# Shaping a minibinder against the sheet of NapD

NapD is a small chaperone that assists the maturation of periplasmic nitrate reductase, and the version used here comes from Alphaproteobacteria. The binding site lies mostly on its beta strands, where aliphatic and aromatic side chains sit beside histidines and acidic residues. The binder is an 87-residue miniprotein with four strands of its own. Every structure and outcome below comes from structure prediction, and none has been measured.

Target sequence: MTICSLVVYAKPENTDAVALKLAGLAGIEIHATDPGGKLVVTVDHADRRQCSETIMGLSAVPGVINTALVYEYHE

Starting binder: SMYLLIAKTKEAAEKIVEKAKKLKGFKVTMRESPSGGAYKILISPEDDDDDEDLEEAIENFLENILEDDGDDVKIMGLFDKYEELRQ

Folding the sequences together gives this model.
């Protein structure tokens, strides 16, 4: 099992739209949003490859400026 | 600052949540990981105030949790809202 925590950056005016798009992706949970355009996100999958693929695909989500991996947990 | 924790058992997660609810000025949520077998706990300030007493309180709480249940709990992240205000 792998869980990654990360910050997703978007423009402040796009934060709600990005949050909705991210919430539709498998394994993603949004824990907090900041008015400045930061979203605290986890990616949960049964294996590390699925987490990595989901994380790498976040840049293609409309409105996502950048992502920053904070921590990776696996057992 | 917001803190995301992982607990490896439901019992450990419930203990953390119960203790965290006693922290004044913080809100706490818990969700089971979609993959199962882990529990995600978010502890965040109720207000966006710059309160050094609140930061000290949460830091002391986390140290006690890691001392008591460190094998069953991991800190997954510290998220500082003030980094965006500095250029």
């Amino acid at each position: 099992m792998t869980i990654c925590s990360l910050v997703v950056y978007a423009k402040p005016e796009n934060t709600d739209a990005v949050a909705l798009k991210l919430a539709g992706l498998a394994g993603i949970e949004i824990h907090a949003t900041d008015p400045g355009g930061k979203l605290v996100v986890t990616v949960d999958h049964a294996d590390r490859r699925q987490c990595s693929e989901t994380i790498m695909g976040l840049s293609a989500v409309p409105g996502v400026i950048n992502t920053a991996l904070v921590y990776e947990y696996h057992e | 600052s917001m803190y995301l924790l992982i607990a490896k058992t439901k019992e450990a997660a419930e203990k953390i949540v119960e203790k965290a609810k006693k922290l004044k000025g913080f809100k706490v949520t818990m969700r089971e990981s979609p993959s199962g077998g882990a529990y995600k706990i978010l502890i965040s300030p109720e207000d966006d105030d710059d309160d050094e007493d609140l930061e000290e309180a949460i830091e002391n709480f986390l140290e006690n949790i890691l001392e008591d249940d460190g094998d069953d709990v991991k800190i997954m992240g510290l998220f500082d809202k003030y980094e965006e205000l500095r250029q």

Each mutant is built on the incumbent, the best design so far, and compared with it. Mutations always refer to the binder.

## The strands and their flanking loops

The mutant L4->V + R31->Q + P34->G comes out far behind in the prediction. In the starting binder, L4 on strand 1 rests against target H31, R31 on strand 2 forms a salt bridge with target E29, and the loop residue P34 lies against target E29 and D44. The mutant has no reliable docked structure. Shortening a side chain, removing a charge and loosening a loop could each contribute.

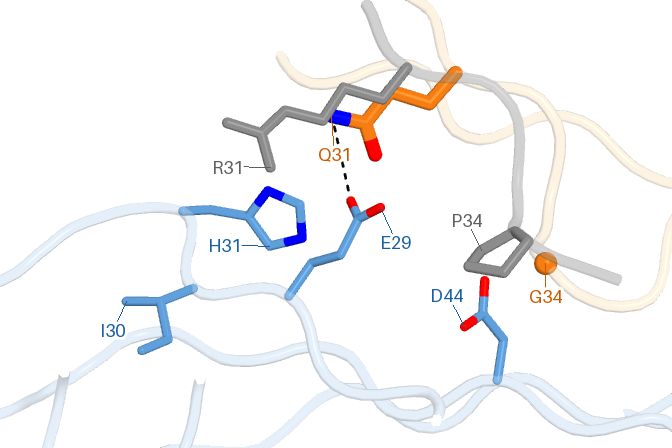
R31->Q and P34->G near target E29, H31 and D44, with old side chains in gray, new ones in orange and target residues in blue. Here and below, any dashes link polar atoms that lie close in one sampled model; the text goes by what most predictions agree on, which may be fewer bonds.

With I6->V + E83->K + L85->V, the modelled interface improves. On strand 1, position 6 trades contact with target I3 for Y73. The binder's tail, previously almost detached at these positions, now makes backbone hydrogen bonds from K83 to target T33 and from V85 to target H31, while V85 also lies along target H31, A32 and T33. This resembles strand pairing, which valine suits, and may outweigh the contacts that binder K8 and A38 give up. All three mutations are carried forward.

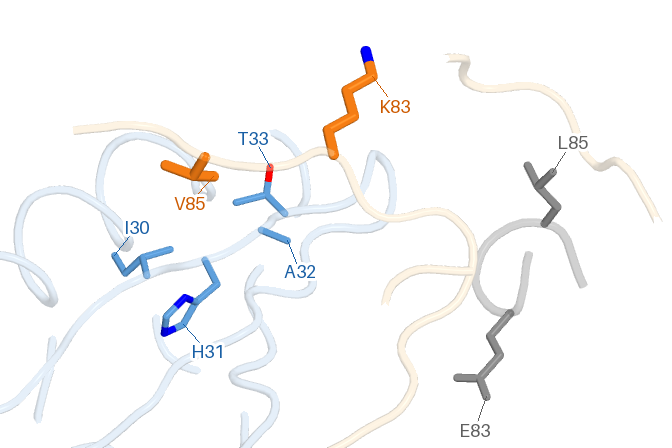
L85->V and E83->K beside target I30 to T33, with the old binder superposed on the new pose.

K8->I + M76->L + F79->L is predicted to bind much worse. Binder K8 only grazes the target, but the other two residues, on strand 4, are deeply involved. M76 spreads over target I3, C4, S5, Y71 and Y73 and makes a backbone hydrogen bond to S5, while F79 covers target V7, V40 and V70. No dependable pose emerges, although all the replacements are hydrophobic, so shape may matter as well as greasiness.

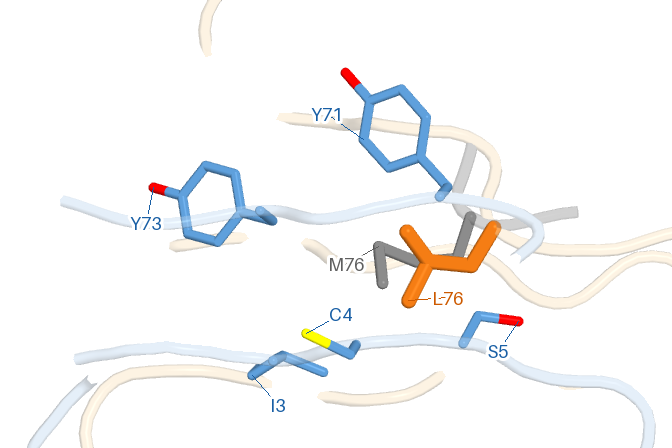
M76->L among target I3, C4, S5, Y71 and Y73.

R31->E + K74->R + F79->V is also expected to hurt badly. It puts an acid where the binder pairs with target E29, keeps a positive side chain beside target Y73, and shrinks the cover over the three target valines. The model cannot place this mutant with confidence. Both charge repulsion and lost packing are plausible causes.

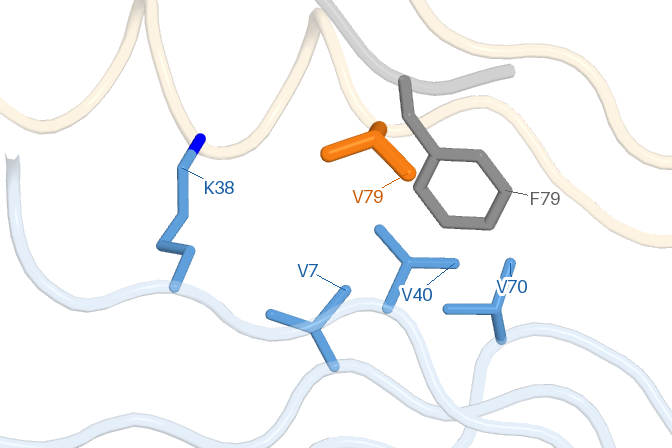
F79->V with target V7, K38, V40 and V70.

The prediction puts R31->A + K40->F + G77->V far behind. Binder K40, on strand 3, forms salt bridges with target E29 and D44, hydrogen bonds to T42 and lies against H31. Phenylalanine can supply none of the polar interactions, and alanine removes the other positive partner of target E29. Valine also adds bulk at a glycine close to target V70. With no trustworthy pose, these effects cannot be separated.

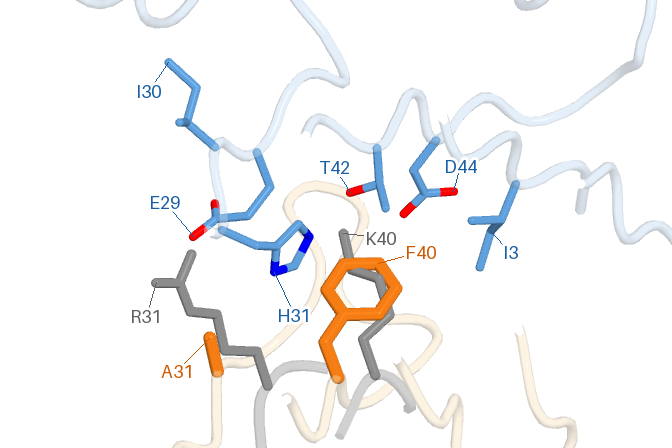
K40->F and R31->A near target E29, H31, T42 and D44.

## The rim of the interface

G37->P + E84->A comes out ahead in the prediction. Neither new loop residue does much directly: P37 merely brushes target M1, as the glycine did, and A84 makes no lasting contact. Nearby, however, binder S35 moves from target M1 to D44 and hydrogen bonds to the backbone of H45, while binder A38 regains M1 and binder P34 leaves E29. Proline may steady this loop, though its effect is not isolated. Both mutations join the incumbent.

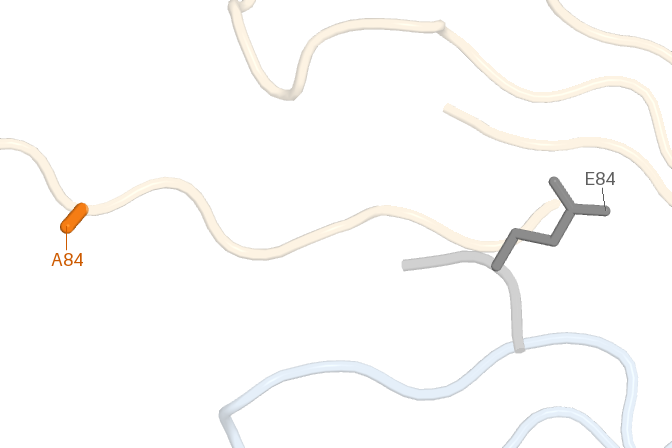
E84->A, with the old binder superposed on the new pose and no target residue near enough to draw.

For K8->Y + E32->Q + I75->F, the modelled interface deteriorates sharply. The new Y8 hydrogen bonds to target E75 and F75 settles against target Y71, where the old residues scarcely reached the target; position 32 stays out of contact. Meanwhile, binder M76 loses its packing against target S5. The added bulk may disturb strand 4, but the contacts hardly account for so large a loss.

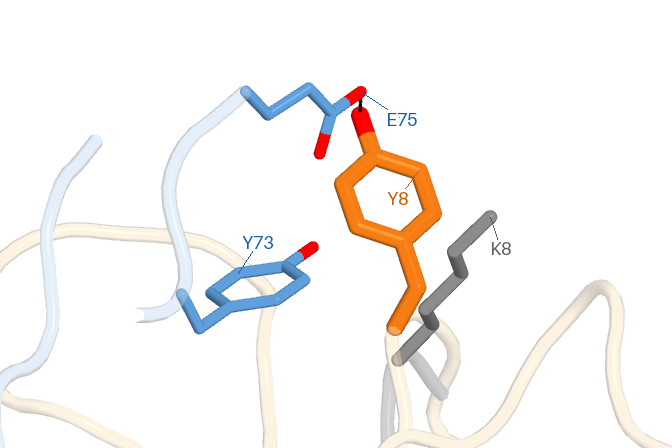
K8->Y beside target Y73 and E75.

L42->V + K74->R + Y82->F comes out about level in the prediction. Binder position 42 still touches target H31, and position 74 still touches target Y73. The conspicuous change is in the tail, where Y82 had no lasting contact and F82 nestles among target A32, T33, D34, K38, L39 and V40. Without a hydroxyl, the ring should be easier to bury, yet the combination brings no net benefit and is set aside.

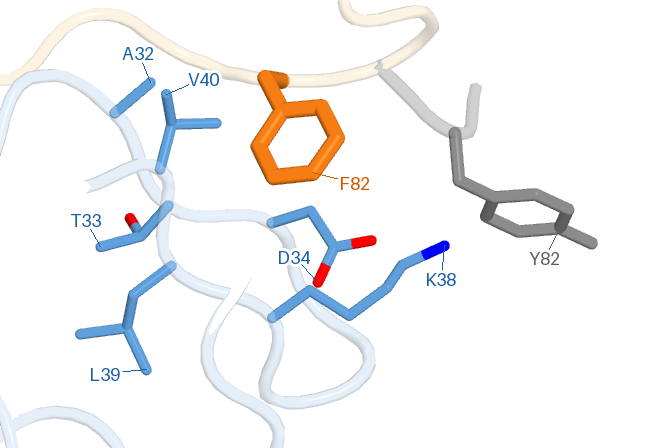
Y82->F among target A32, T33, D34, K38, L39 and V40, with the old binder superposed on the new pose.

## Packing along the first and fourth strands

The single mutation L4->F is predicted to bind far worse. Leucine touches target H31, whereas phenylalanine also reaches S5 and T42. At the same time, binder M76 loses its packing on target C4 and S5 and its backbone hydrogen bond to S5. The larger ring probably crowds the space that strand 4 needs to sit against the target.

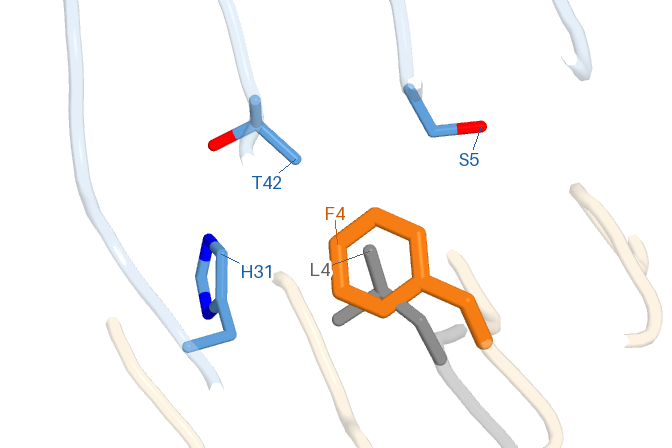
L4->F near target S5, H31 and T42.

F79->H, also on its own, is expected to hurt greatly. Histidine holds none of phenylalanine's contacts with target V7, V40 and V70, and the backbone bond from binder M76 to target S5 disappears again. A smaller, polar ring seems a poor match for a patch of valines, and losing this anchor appears to unsettle the rest of the strand.

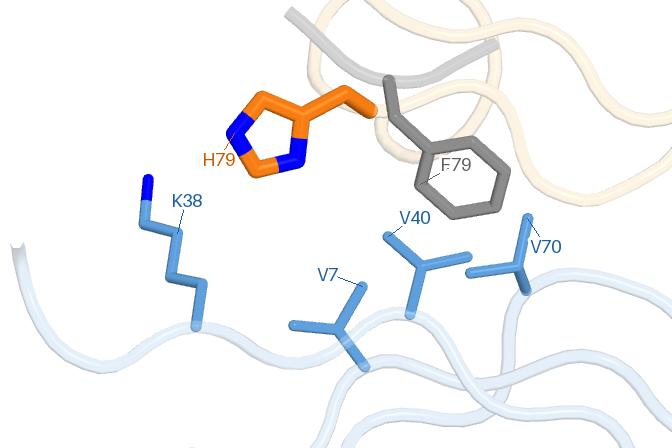
F79->H with target V7, K38, V40 and V70.

V6->K + F79->Y + K81->R falls well behind in the prediction. Binder K6 adds a hydrogen bond to target Y73, and position 81 remains peripheral. Y79 keeps target V7 and V40 but loses V70. Elsewhere, binder S35 loses its bonds to the backbone of target D44 and H45, and binder M76 leaves C4. A hydroxyl may be unwelcome among the valines, although the lysine on strand 1 could also be responsible.

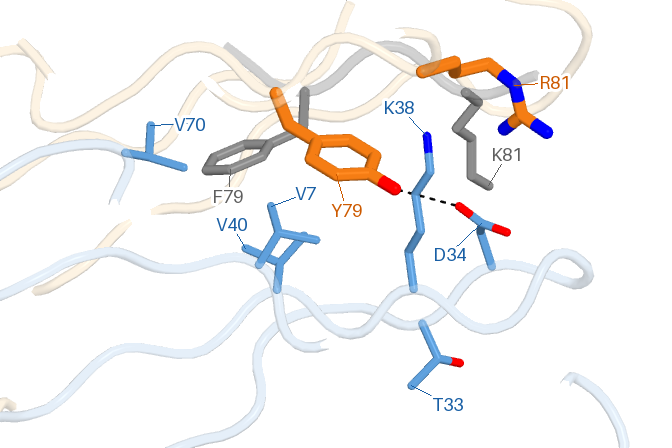
F79->Y and K81->R near target V7, T33, K38, V40 and V70.

M76->L alone leaves predicted binding essentially unchanged, and methionine stays. Leucine gives up packing on target I3, C4, S5 and Y73 but keeps Y71 and the backbone hydrogen bond to S5. That bond may matter more than the reach of the side chain. The result also suggests that the earlier loss with K8->I + M76->L + F79->L involved the other mutations, although the incumbent has since changed.

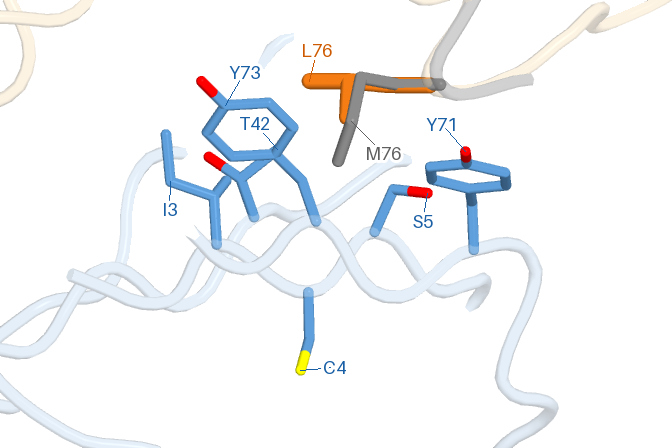
M76->L with target I3, C4, S5, T42, Y71 and Y73.

Restoring two starting residues with V6->I + V85->L is predicted to weaken binding. Binder I6 touches target I3 as well as Y73. In this incumbent V85 has no persistent contact, and L85 only skims target V70. The contacts do not explain the loss, but the result supports keeping the pair of valines.

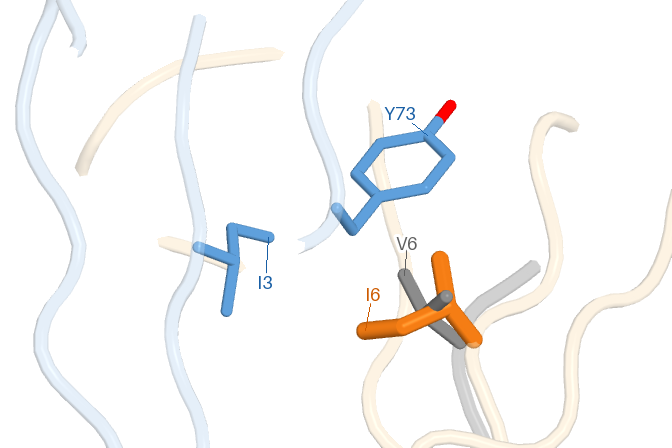
V6->I beside target I3 and Y73.

With I75->M, the modelled interface deteriorates. Both side chains make only glancing contact with target Y71, while binder M76 loses target C4 and binder S35 picks up M1. The effect is probably indirect, with beta-branched isoleucine perhaps supporting strand 4 better than flexible methionine.

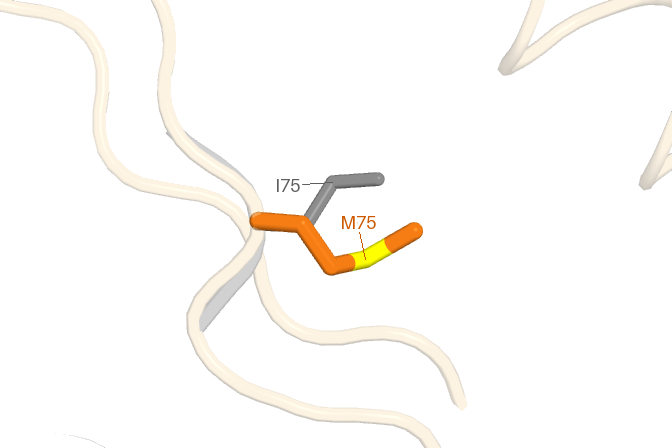
I75->M, with no target residue near enough to draw.

## The polar patch, the tail and the fourth strand

R31->K + K74->R + Y82->F is predicted to bind better. Binder R31 has by now drifted to the margin of target E29, and lysine restores the salt bridge. R74 keeps the contact with target Y73, and F82 again settles among target A32, T33, D34, K38, L39 and V40. The tail also recovers its backbone bonds, from K83 to target T33 and from V85 to target H31.

The earlier mutant with R74 and F82 only drew level, and it carried L42->V in place of R31->K. Lysine at 31, leucine at 42 or both may therefore make the difference. All three new mutations are kept.

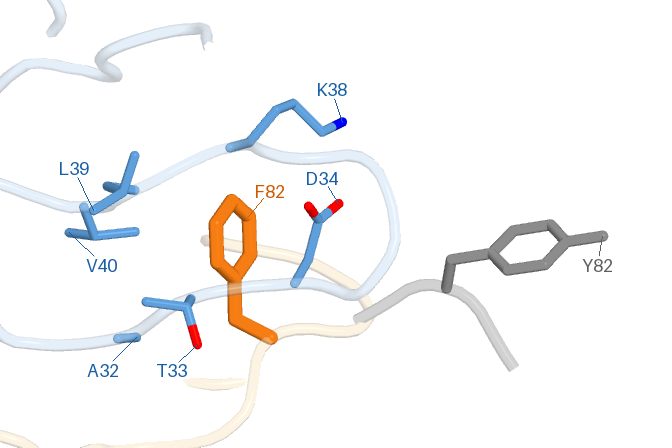
Y82->F against target A32, T33, D34, K38, L39 and V40, with the old binder superposed on the new pose.

K40->R + R74->L comes out far behind in the prediction. Binder R40 preserves the salt bridges to target E29 and D44 and the hydrogen bond to T42, though its packing shifts from I3 and D44 toward E29. L74 still touches target Y73, but binder V6 moves from Y73 to I3, and binder S35 loses its bond to the backbone of target D44. These changes look modest for such a loss. Arginine may fit less well at 40, or position 74 may need a long basic residue.

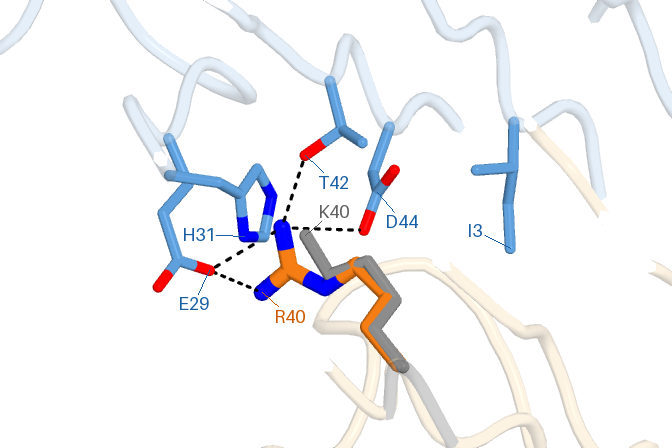
K40->R among target I3, E29, H31, T42 and D44.

S35->Y + I75->L + K83->D is expected to hurt. Tyrosine spreads over target M1, D44, H45 and A46 and hydrogen bonds to H45, replacing serine's bonds to the target backbone. Position 75 remains marginal. Binder D83 gains a salt bridge with target K38 and a hydrogen bond to Y9, but the tail loses both backbone bonds, and binder F82 loses target V40. The new side-chain interactions seem not to repay the lost strand pairing.

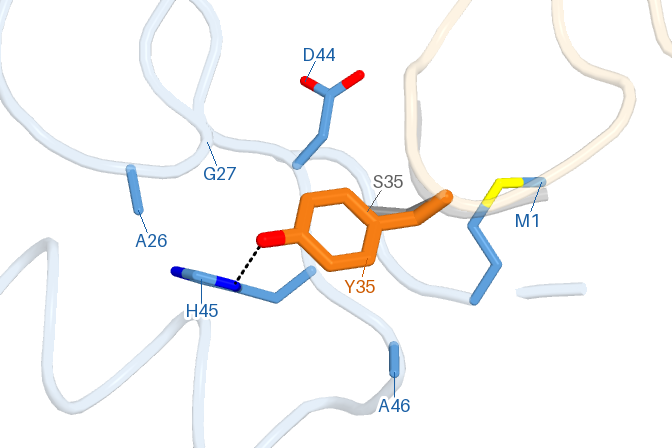
S35->Y near target M1, D44, H45 and A46.

A38->P + M76->I + F79->K is predicted to bind much worse. It places proline in the loop touching target M1, a beta-branched residue at the position bonded to target S5, and a charge where phenylalanine covered the target valines. No convincing pose is found. Given the result with histidine, K79 is a likely culprit, but the others may contribute.

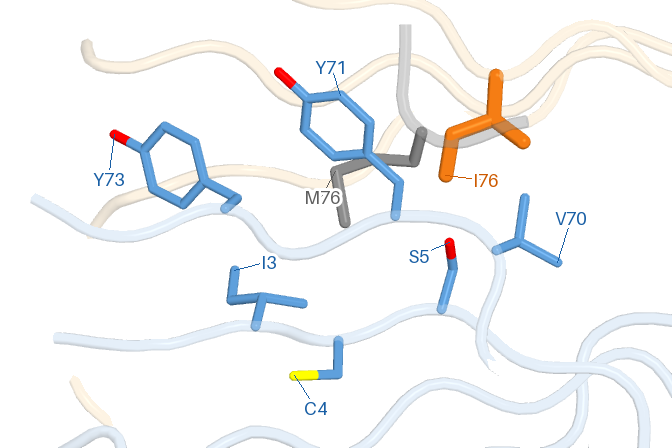
M76->I near target I3, S5, Y71 and Y73, with the mutant superposed on the earlier design's pose.

With L78->E, the modelled interface improves. Neither residue at this strand 4 position maintains contact with the target, and the only gain is that binder R74 now touches target Y71. Glutamate may suit an exposed position better than leucine, but the contacts leave the cause open. The mutation is retained.

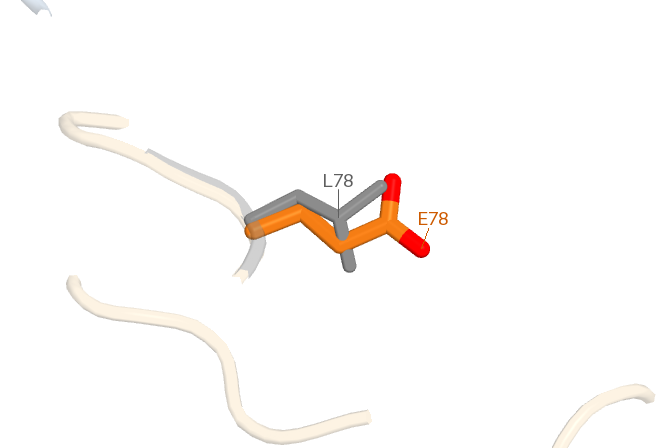
L78->E, with no target residue near enough to draw.

## What the target asks of a binder

The best design carries I6->V + R31->K + G37->P + K74->R + L78->E + Y82->F + E83->K + E84->A + L85->V. It is predicted to bind far better than the starting binder, and its interface is modelled with confidence.

Final binder: SMYLLVAKTKEAAEKIVEKAKKLKGFKVTMKESPSGPAYKILISPEDDDDDEDLEEAIENFLENILEDDGDDVRIMGEFDKFKAVRQ

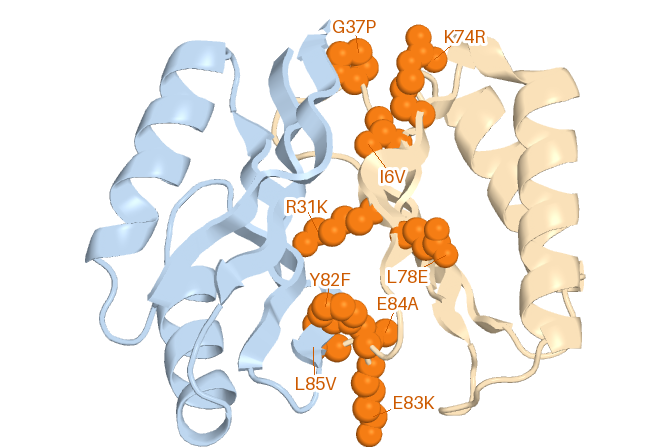
The final complex, with the target in pale blue, the binder in pale orange and side chains that differ from the start as orange spheres.

The predictions favor a binder whose strand 4 sits closely against NapD, with phenylalanine at 79 over target V7, V40 and V70, and methionine or leucine at 76 keeping the backbone bond to target S5. Around this core, they favor leucine at 4 against target H31, isoleucine at 75 and glutamate at 78. Valine at 6 and a basic residue at 74 accompany the better designs beside target Y73.

At the acidic patch, the preferred designs retain K40 between target E29 and D44, with S35 bonded to the target backbone nearby and P37 in the same loop. They keep a positive charge at 31, although its salt bridge does not persist in the final model. In the tail, they combine F82 with backbone pairing from K83 and V85 to target T33 and H31. Most of these preferences come from combined mutations and are correspondingly less certain.

The predictions argue against a polar ring at 79, an aromatic residue at 4 and methionine at 75. More broadly, they discourage new side-chain contacts that come at the cost of backbone hydrogen bonds to the target.